Substitutions in an antibody Fv against an Acinetobacter DUF4280 protein

The target is a DUF4280 domain-containing protein from Acinetobacter: MIRTLFLSLLLASPLTYAANWSCKNHDFEIYCGARGCEINQENFTPMYIQLQQAGELKVCAYSACWSGQAKILYDRQHLLASANELAMDGQKDIAANFILAINENNQTGFIQGEGFAMPVQCEPEK

The starting Fv, with heavy (HC) and light (LC) chains each numbered sequentially, is: VH: EVQLVQSGAEVKKPGASVKVSCKASGYSITSYATHWVRQAPGQGLEWIGYIFLRYGATTYARKFQGRVTMTADTSTSTVYMELSSLRSEDTAVYYCARDPHNIGFAFYYWGQGTLVTVSS VL: DVQVTQSPSSLSASVGDRVTITCRSSQSSPWSFGEHFLSWYLHKPGKAPQLLIYEASSRASGVPDRFSGSGSGTDFTLTISSLQPEDFATYYCQQYDDGPFTFGQGTKVEIK

Computed backbone of the complex, before any changes:
């Protein structure tokens, strides 16, 4: 009588990021340079941020847009996206680093990069 | 007040180059991109590209890649657009415009225009 | 590159007429806030272009109430509610949703 032992291998499903996000700040922008930080509260184009489900991050400040892939860390209610060497308008020699944090419950976030360091309001894309 | 004042009209032969200037006042040319747009006779508006000194960036429309160079002189608050290997179809009025800091990706401030005529 | 196409290419109208010009983008905006970086300009020979509408529907400073913009996705409209003598010009839409800045081919509004 042959005993056959079946070992069931449970394959762990990869964690997937379920939503696209768009973020901006309509109230002000904060830019920090070597000489300090400044707030612009008047007639400005908001920084526009999009994080896609597959990890593509796009950040636009005025006419300049950087895009590329972010590494996403998910911690229950928080999404952290870290992106290095995002290319400006496809120009890889003009690159930027960004960190984006999103609190999914209250849809607030924070963006840091290229001298910007400021809270943002976020919403999930349909 | 924001103003953009361009250099005067130019007449060029085919194969030559032209360098149009755009002197800015009322703001820092390092903090805002300067865009260039042209209109040939009987044609629509055509975006050429921008220079954005803060980021050390230039971006040119695909049609102009290899023929256009944008530079700046911060000490005179002046931006330049140079177009080389001129052809008759480059005859146009050339405009500079400031990056839309306060209105999403649109141009409120424009130079008065520079007529460039390319003729044999 | 995203392309924008205007319609009609020209039209004839009288002072006081309601004029409608359309602009179609080759792609929908990729932005989830419904941001539509589509703008409208008025252009007369010998003058710089004049911004009328930005972000699809916002009037630029100093632009009269008779000018309005609307639309979303791929279809946008500039409306002049009552055409004035100074409104006979060429109108351009311009977009920045993805890639470089692009202008439509223009719509010439002429006296009937």
């Amino acid at each position: 009588m042959i005993r056959t032992l079946f070992l069931s291998l449970l394959l762990a499903s990869p964690l997937t990021y379920a939503a696209n996000w768009s973020c901006k700040n309509h109230d002000f922008e904060i830019y920090c340079g070597a000489r300090g930080c400044e707030i612009n509260q008047e007639n400005f184009t908001p920084m526009y941020i999009q994080l896609q489900q597959a990890g593509e991050l796009k950040v636009c400040a005025y006419s300049a847009c950087w895009s590329g892939q972010a590494k996403i860390l998910y911690d229950r209610q928080h999404l952290l996206a870290s992106a290095n060497e995002l290319a400006m308008d496809g120009q890889k020699d003009i690159a930027a680093n960004f960190i984006l944090a999103i609190n999914e419950n209250n849809q607030t976030g924070f963006i840091q990069g290229e001298g910007f360091a400021m809270p943002v309001q976020c919403e999930p894309e349909k | 007040e924001v103003q953009l004042v361009q250099s005067g009209a130019e007449v060029k032969k085919p194969g030559a180059s032209v360098k149009v200037s755009c002197k800015a006042s009322g703001y820092s040319i390092t903090s805002y991109a300067t865009h260039w747009v042209r209109q040939a006779p009987g044609q629509g508006l055509e975006w050429i590209g921008y220079i954005f000194l803060r980021y050390g960036a230039t971006t040119y429309a695909r049609k102009f890649q290899g023929r256009v160079t944008m530079t700046a002189d911060t000490s005179t608050s002046t931006v330049y657009m140079e177009l080389s290997s001129l052809r008759s179809e480059d005859t146009a009025v050339y405009y500079c415009a400031r990056d839309p800091h306060n209105i999403g990706f649109a141009f409120y401030y424009w130079g008065q225009g520079t007529l460039v005529t390319v003729s044999s | 590159d995203v392309q924008v196409t205007q319609s009609p290419s020209s039209l004839s109208a009288s002072v006081g007429d309601r004029v409608t010009i359309t602009c179609r983008s080759s792609q929908s905006s990729p932005w989830s806030f419904g941001e539509h970086f589509l703008s409208w300009y008025l252009h007369k020979p010998g003058k710089a272009p004049q911004l009328l509408i930005y972000e699809a529907s916002s009037r630029a400073s100093g632009v009269p109430d008779r000018f309005s913009g609307s639309g979303s996705g791929t279809d946008f409209t500039l409306t002049i509610s009552s055409l004035q003598p100074e409104d006979f010009a060429t109108y351009y839409c311009q977009q920045y949703d993805d890639g470089p800045f692009t202008f439509g081919q223009g719509t010439k509004v002429e006296i009937k």

All structures and binding outcomes here come from prediction, not from measurement.

The first round introduces HC Asn102Asp and LC Glu35Lys/His36Asn/Asp97Trp into the starting sequence, which has no reliable pose from which to read contacts. Computationally, the variant binds less favorably than this parent. It also lacks a reliable pose, leaving the decline unexplained.

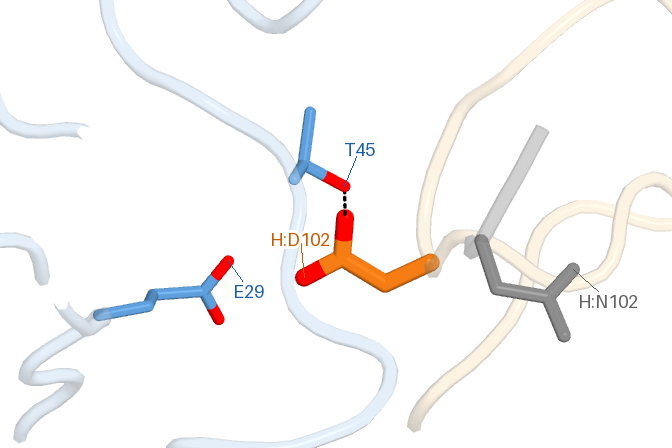
HC Asn102Asp near target Glu29 and Thr45, with the parent laid onto the variant's pose, the old side chain gray, the new one orange and target residues blue. Dashes in these pictures mark polar contacts in a single prediction; the text counts only contacts that most of the models share.

The second round tries HC Gly104Ser and LC Trp31Tyr/Phe33Asp, in CDR-H3 and CDR-L1, again with the original contacts unknown. When these are modeled, the complex is destabilized. No dependable pose emerges to suggest why, and the starting sequence remains the parent.

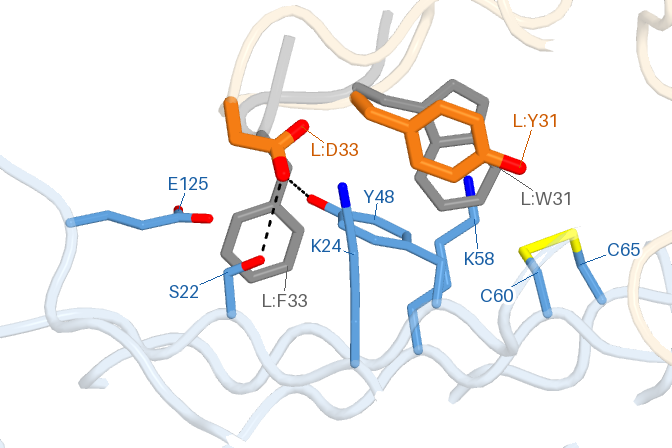
LC Trp31Tyr/Phe33Asp near target Tyr48, Lys58 and Glu125, with the parent laid onto the variant's pose.

The third round makes HC Ser31Arg/His101Asp and LC Phe101Tyr, in CDR-H1, H3 and L3, where contacts are likewise undefined. With these present, the predicted hold on the target tightens greatly, and the variant becomes the parent sequence. HC Arg31 hydrogen-bonds to the backbone of target Asn43, LC Tyr101 does so to that of target Ser63, and HC Asp101 grazes target Tyr62. The added donors may anchor the Fv on these loops, though no substitution can be credited alone.

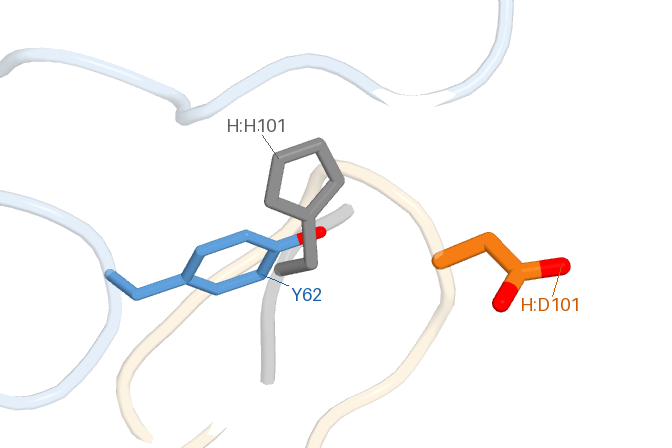
HC His101Asp beside target Tyr62, with the parent laid onto the variant's pose.

The fourth round tests HC Arg31Ser/Asn102Tyr. Arg31 binds the target's Asn43 backbone, while Asn102, in CDR-H3, hydrogen-bonds to the backbone of target Glu42 and Phe44, rests against Phe44, and bonds through its own backbone to Tyr62. Relative to the parent, predicted binding deteriorates sharply. The pose shifts, leaving HC Ser31 only brushing target Tyr62 and HC Tyr102 skimming target Thr45 and Pro46. A bulky ring probably cannot replace a compact amide against this loop.

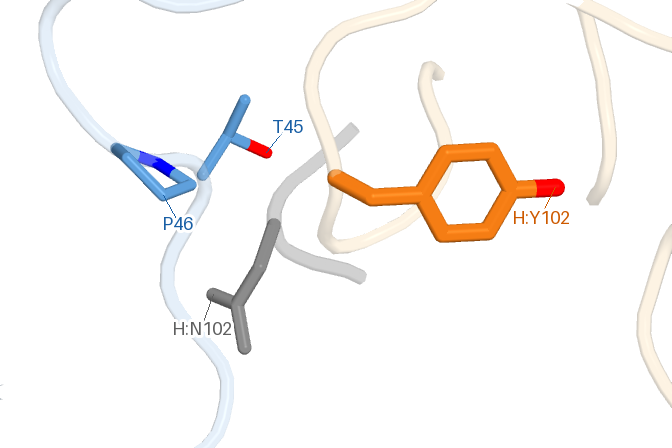
HC Asn102Tyr near target Thr45 and Pro46, with the parent laid onto the variant's pose.

The fifth round makes HC Arg31Thr/Thr59His/Ile103Val. In the parent, Arg31 bonds to target Asn43, Thr59 bonds to target Gln91, and Ile103 lightly touches target Pro46 and Tyr62. The variant ranks about equally for predicted binding and is not retained. HC Thr31 loses the Asn43 bond, but HC His59 lies against target Asp89 and Gln91, and HC Tyr32 gains a hydrogen bond to target Tyr62. Gains and losses may cancel.

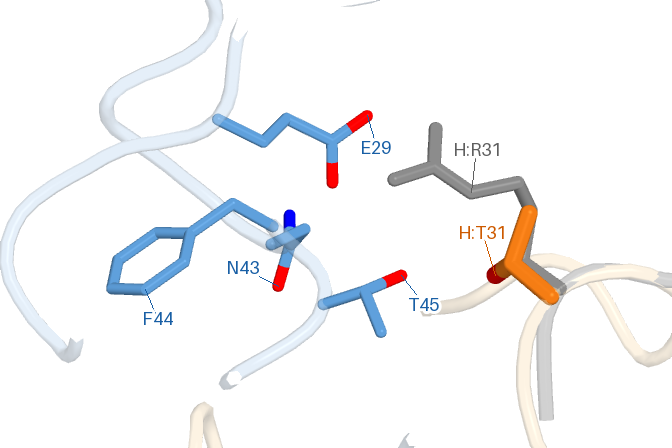
HC Arg31Thr near target Glu29 and Asn43.

The sixth round combines HC Ser28Thr/Phe52Tyr with LC Phe33Met/Pro100Ala. HC Phe52 contacts target Tyr62 and Ala64, LC Phe33 covers target Tyr48, Ile49 and Gln50, and the other two make no lasting contact. Computationally, the variant binds more favorably, and it becomes the parent. HC Tyr52 meets target Ser63 and Ala64, and LC Met33 retains target Tyr48 and Gln50. New hydrogen bonds join the HC Pro100 backbone to target Tyr62 and LC His36 to target Tyr48, so the benefit may come from neighboring residues settling.

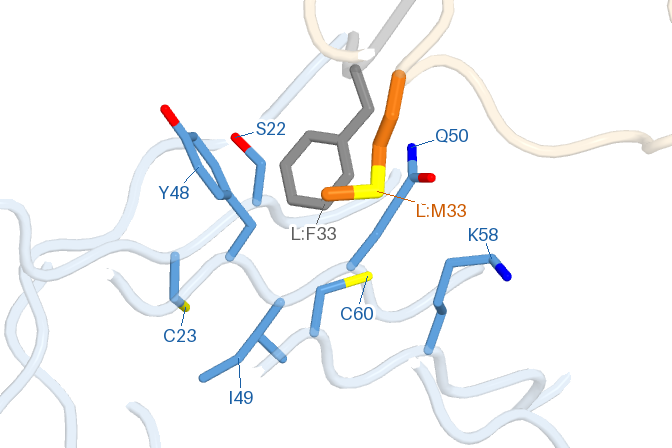
LC Phe33Met near target Tyr48, Ile49 and Gln50.

The seventh round introduces HC Ile103Leu and LC Ser32Asp/Glu55Lys. The old contacts are all marginal: Ile103 with target Pro46 and Tyr62, Ser32 with target Gln50 and Glu125, and Glu55 with target His26. With these substitutions, the predicted hold loosens greatly. HC Leu103 disengages, LC Lys55 grazes target Tyr48, and hydrogen bonds from HC Asn102 to target Glu42 and LC His36 to target Tyr48 disappear. Those losses may contribute, as may repulsion between LC Asp32 and target Glu125.

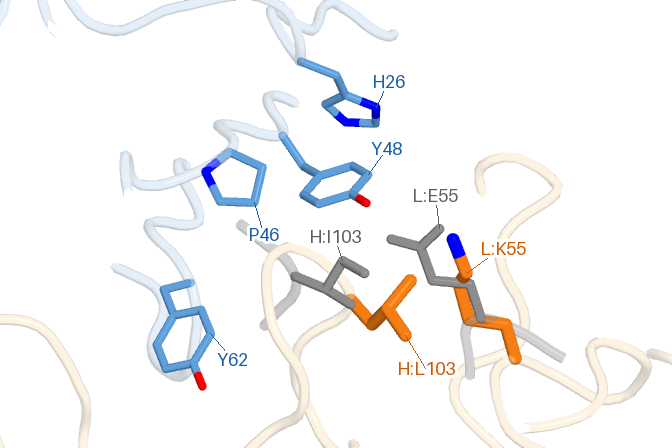
HC Ile103Leu and LC Glu55Lys with target His26, Pro46, Tyr48 and Tyr62.

The eighth round pairs HC Tyr55Phe with LC Asp98Leu. Tyr55, in CDR-H2, rests on target Trp66 and Met88, while Asp98 has no regular partner. Predicted binding persists essentially unchanged, and the parent stays. HC Phe55 keeps those contacts and adds target Ala61 and Phe116, while LC Leu98 remains unengaged. The hydroxyl appears dispensable on this hydrophobic patch.

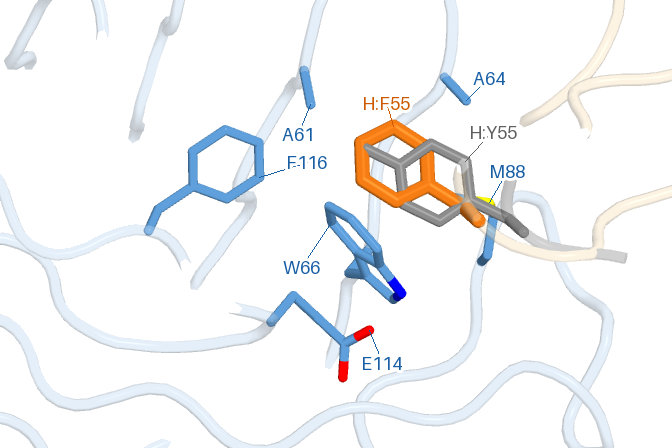
HC Tyr55Phe among target Ala61, Trp66, Met88 and Phe116.

The ninth round makes HC Phe107Leu and LC Gly34Asp, replacing residues that have no consistent target contact. Benchmarked against the parent, the variant ranks higher for predicted binding and replaces it. LC Asp34 forms a salt bridge with target Lys58, while HC Leu107 stays off the interface. Nearby, HC Phe105 regains target Tyr48. The charge pair is a plausible cause, although an indirect effect of the leucine cannot be excluded.

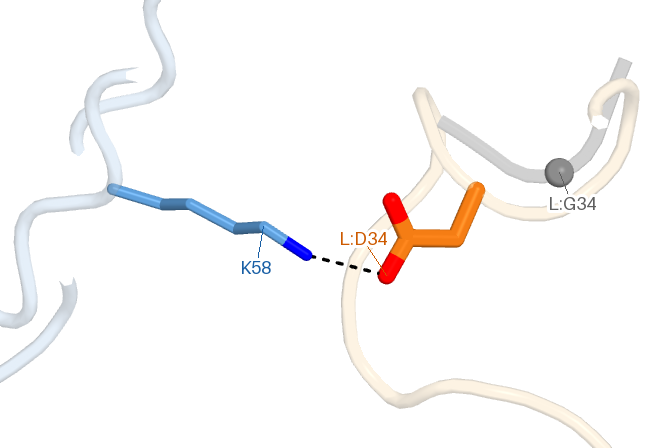
LC Gly34Asp beside target Lys58.

The tenth round tests HC Ala33Ser/Tyr55Arg/Phe105His and LC Trp31Glu. Ala33 grazes target Ser63, Tyr55 covers target Ala64, Trp66 and Met88, and Phe105 sits among target Tyr48, Cys60, Tyr62, Ser63 and Cys65. Trp31 spans the target strands bearing Gln50, Gln52, Lys58 and Ser67. When modeled, the complex is strongly destabilized. The pose moves, HC His105 keeps only target Cys60, and LC Glu31 scarcely reaches the surface. Lost aromatic packing probably outweighs a new salt bridge between HC Arg55 and target Glu114.

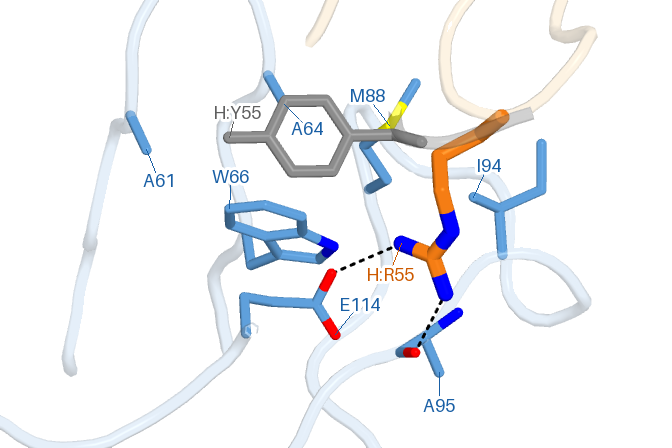
HC Tyr55Arg near target Trp66, Met88, Ile94 and Glu114.

The eleventh round introduces HC Arg31Gln/Arg54Leu and LC Glu55Met. In this parent, Arg31 forms a salt bridge with target Glu29 besides bonding to Asn43, Arg54 leans on target Tyr31, and Glu55 hydrogen-bonds to target Tyr48. With these changes, the hold is expected to loosen greatly. Both new HC residues lose touch with the target, and LC Met55 meets Tyr48 without a hydrogen bond. Because HC Arg31Thr is tolerated in the fifth round, the cause may be cumulative, including the lost bond from HC Asn102 to target Glu42.

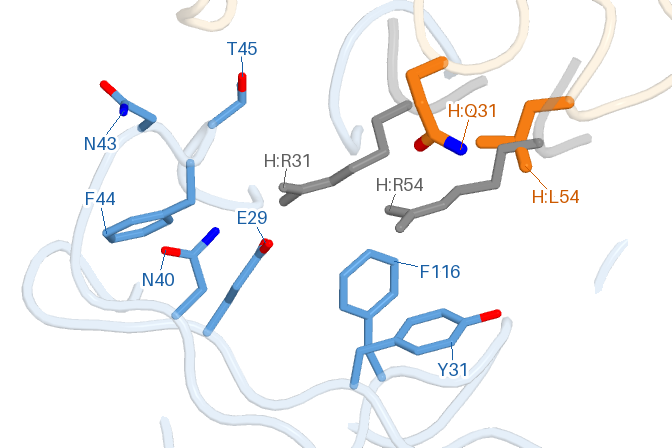
HC Arg31Gln/Arg54Leu near target Glu29, Tyr31 and Asn43.

The twelfth round makes HC Arg98Met and LC Trp31Leu/Asp98His. Arg98 brushes target Tyr62, and Trp31 lies across the target strands. Asp98 pairs with target Lys92 and shares a backbone hydrogen bond with target Gly90, despite the like charge of neighboring Asp89. Predicted binding deteriorates severely. No reliable pose remains to explain this, but losing the broad indole surface is a reasonable suspect.

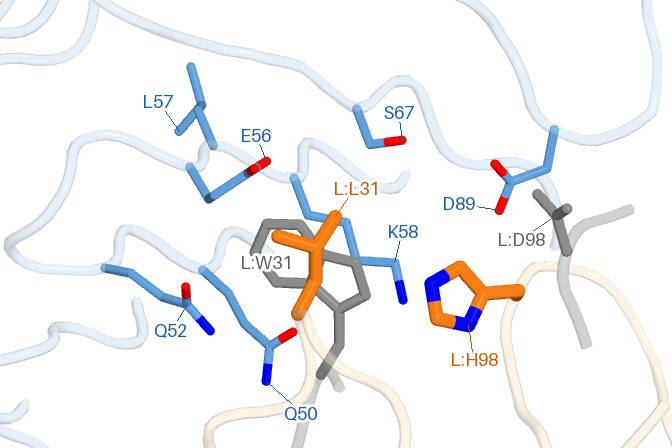
LC Trp31Leu/Asp98His with target Gln50, Gln52, Lys58 and Asp89.

The thirteenth round pairs HC Asn102Asp with LC Met33Phe. Asn102 holds the target backbone at Glu42 and Phe44, while Met33 contacts target Tyr48, Ile49, Gln50 and Lys58. The variant ranks far below the parent for predicted binding. HC Asp102 loses the hydrogen bonds, and LC Phe33 keeps only target Tyr48 and Gln50. Since an earlier parent accommodates that phenylalanine, the likelier cause is aspartate, whose charged side chain cannot donate to backbone carbonyls.

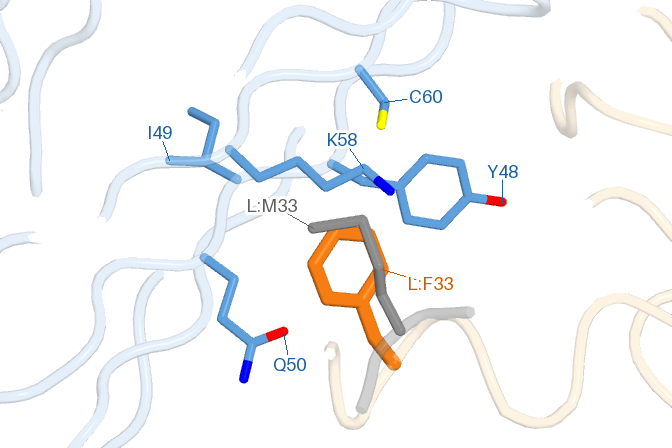
LC Met33Phe near target Tyr48, Ile49, Gln50 and Lys58.

The fourteenth round combines HC Tyr55Leu/Asn102Phe with LC Glu55Asp/Tyr96Lys. The old HC residues occupy the target's Trp66 patch and Glu42 loop, and the LC residues hydrogen-bond to target Tyr48 and Asp89, respectively. Computationally, the variant binds far less favorably. HC Leu55 retains target Trp66 and Met88, and LC Lys96 forms a salt bridge with target Asp89, but HC Phe102 and LC Asp55 make only glancing contact. Their lost hydrogen bonds probably matter more than the new charge pair.

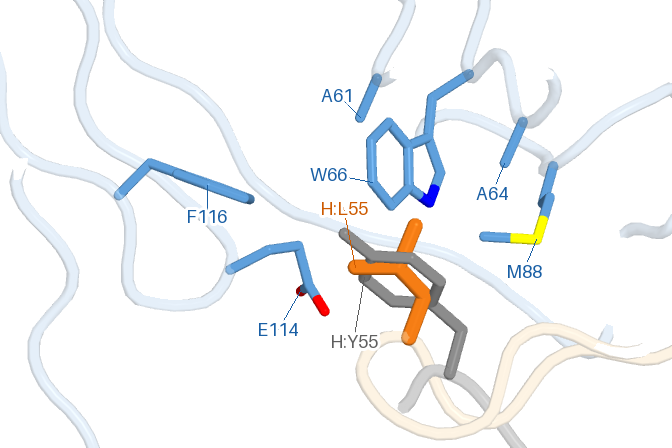
HC Tyr55Leu near target Ala64, Trp66 and Met88.

The best design comes from the ninth round and carries HC Ser28Thr/Ser31Arg/Phe52Tyr/His101Asp/Phe107Leu and LC Phe33Met/Gly34Asp/Pro100Ala/Phe101Tyr. It has a confidently modeled interface and is predicted to bind far better than the start. Its sequence is: VH: EVQLVQSGAEVKKPGASVKVSCKASGYTITRYATHWVRQAPGQGLEWIGYIYLRYGATTYARKFQGRVTMTADTSTSTVYMELSSLRSEDTAVYYCARDPDNIGFALYYWGQGTLVTVSS VL: DVQVTQSPSSLSASVGDRVTITCRSSQSSPWSMDEHFLSWYLHKPGKAPQLLIYEASSRASGVPDRFSGSGSGTDFTLTISSLQPEDFATYYCQQYDDGAYTFGQGTKVEIK

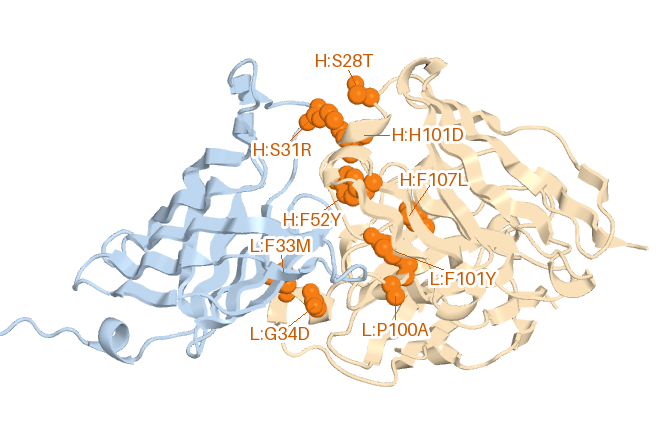
The whole final complex, with the target pale blue, the binder pale orange and side chains that differ from the start as orange spheres.

For this target, the predictions favor broad aromatic side chains at LC 31, across the strands around target Gln50 and Lys58, and at HC 105, beside target Tyr48 and Tyr62. Either tyrosine or phenylalanine suits HC 55 on target Trp66 and Met88, and flexible methionine suits LC 33. The clearest polar preference is asparagine at HC 102, bonding to the backbone of target Glu42 and Phe44. Around it, the models favor HC Arg31 facing target Glu29 and Asn43, LC Asp34 facing target Lys58, and LC Glu55 reaching target Tyr48.

The predictions disfavor aspartate or an aromatic ring at HC 102, smaller residues at LC 31, and salt bridges gained at the expense of existing packing or hydrogen bonds. Because every round changes several residues, each of these positional preferences remains an inference.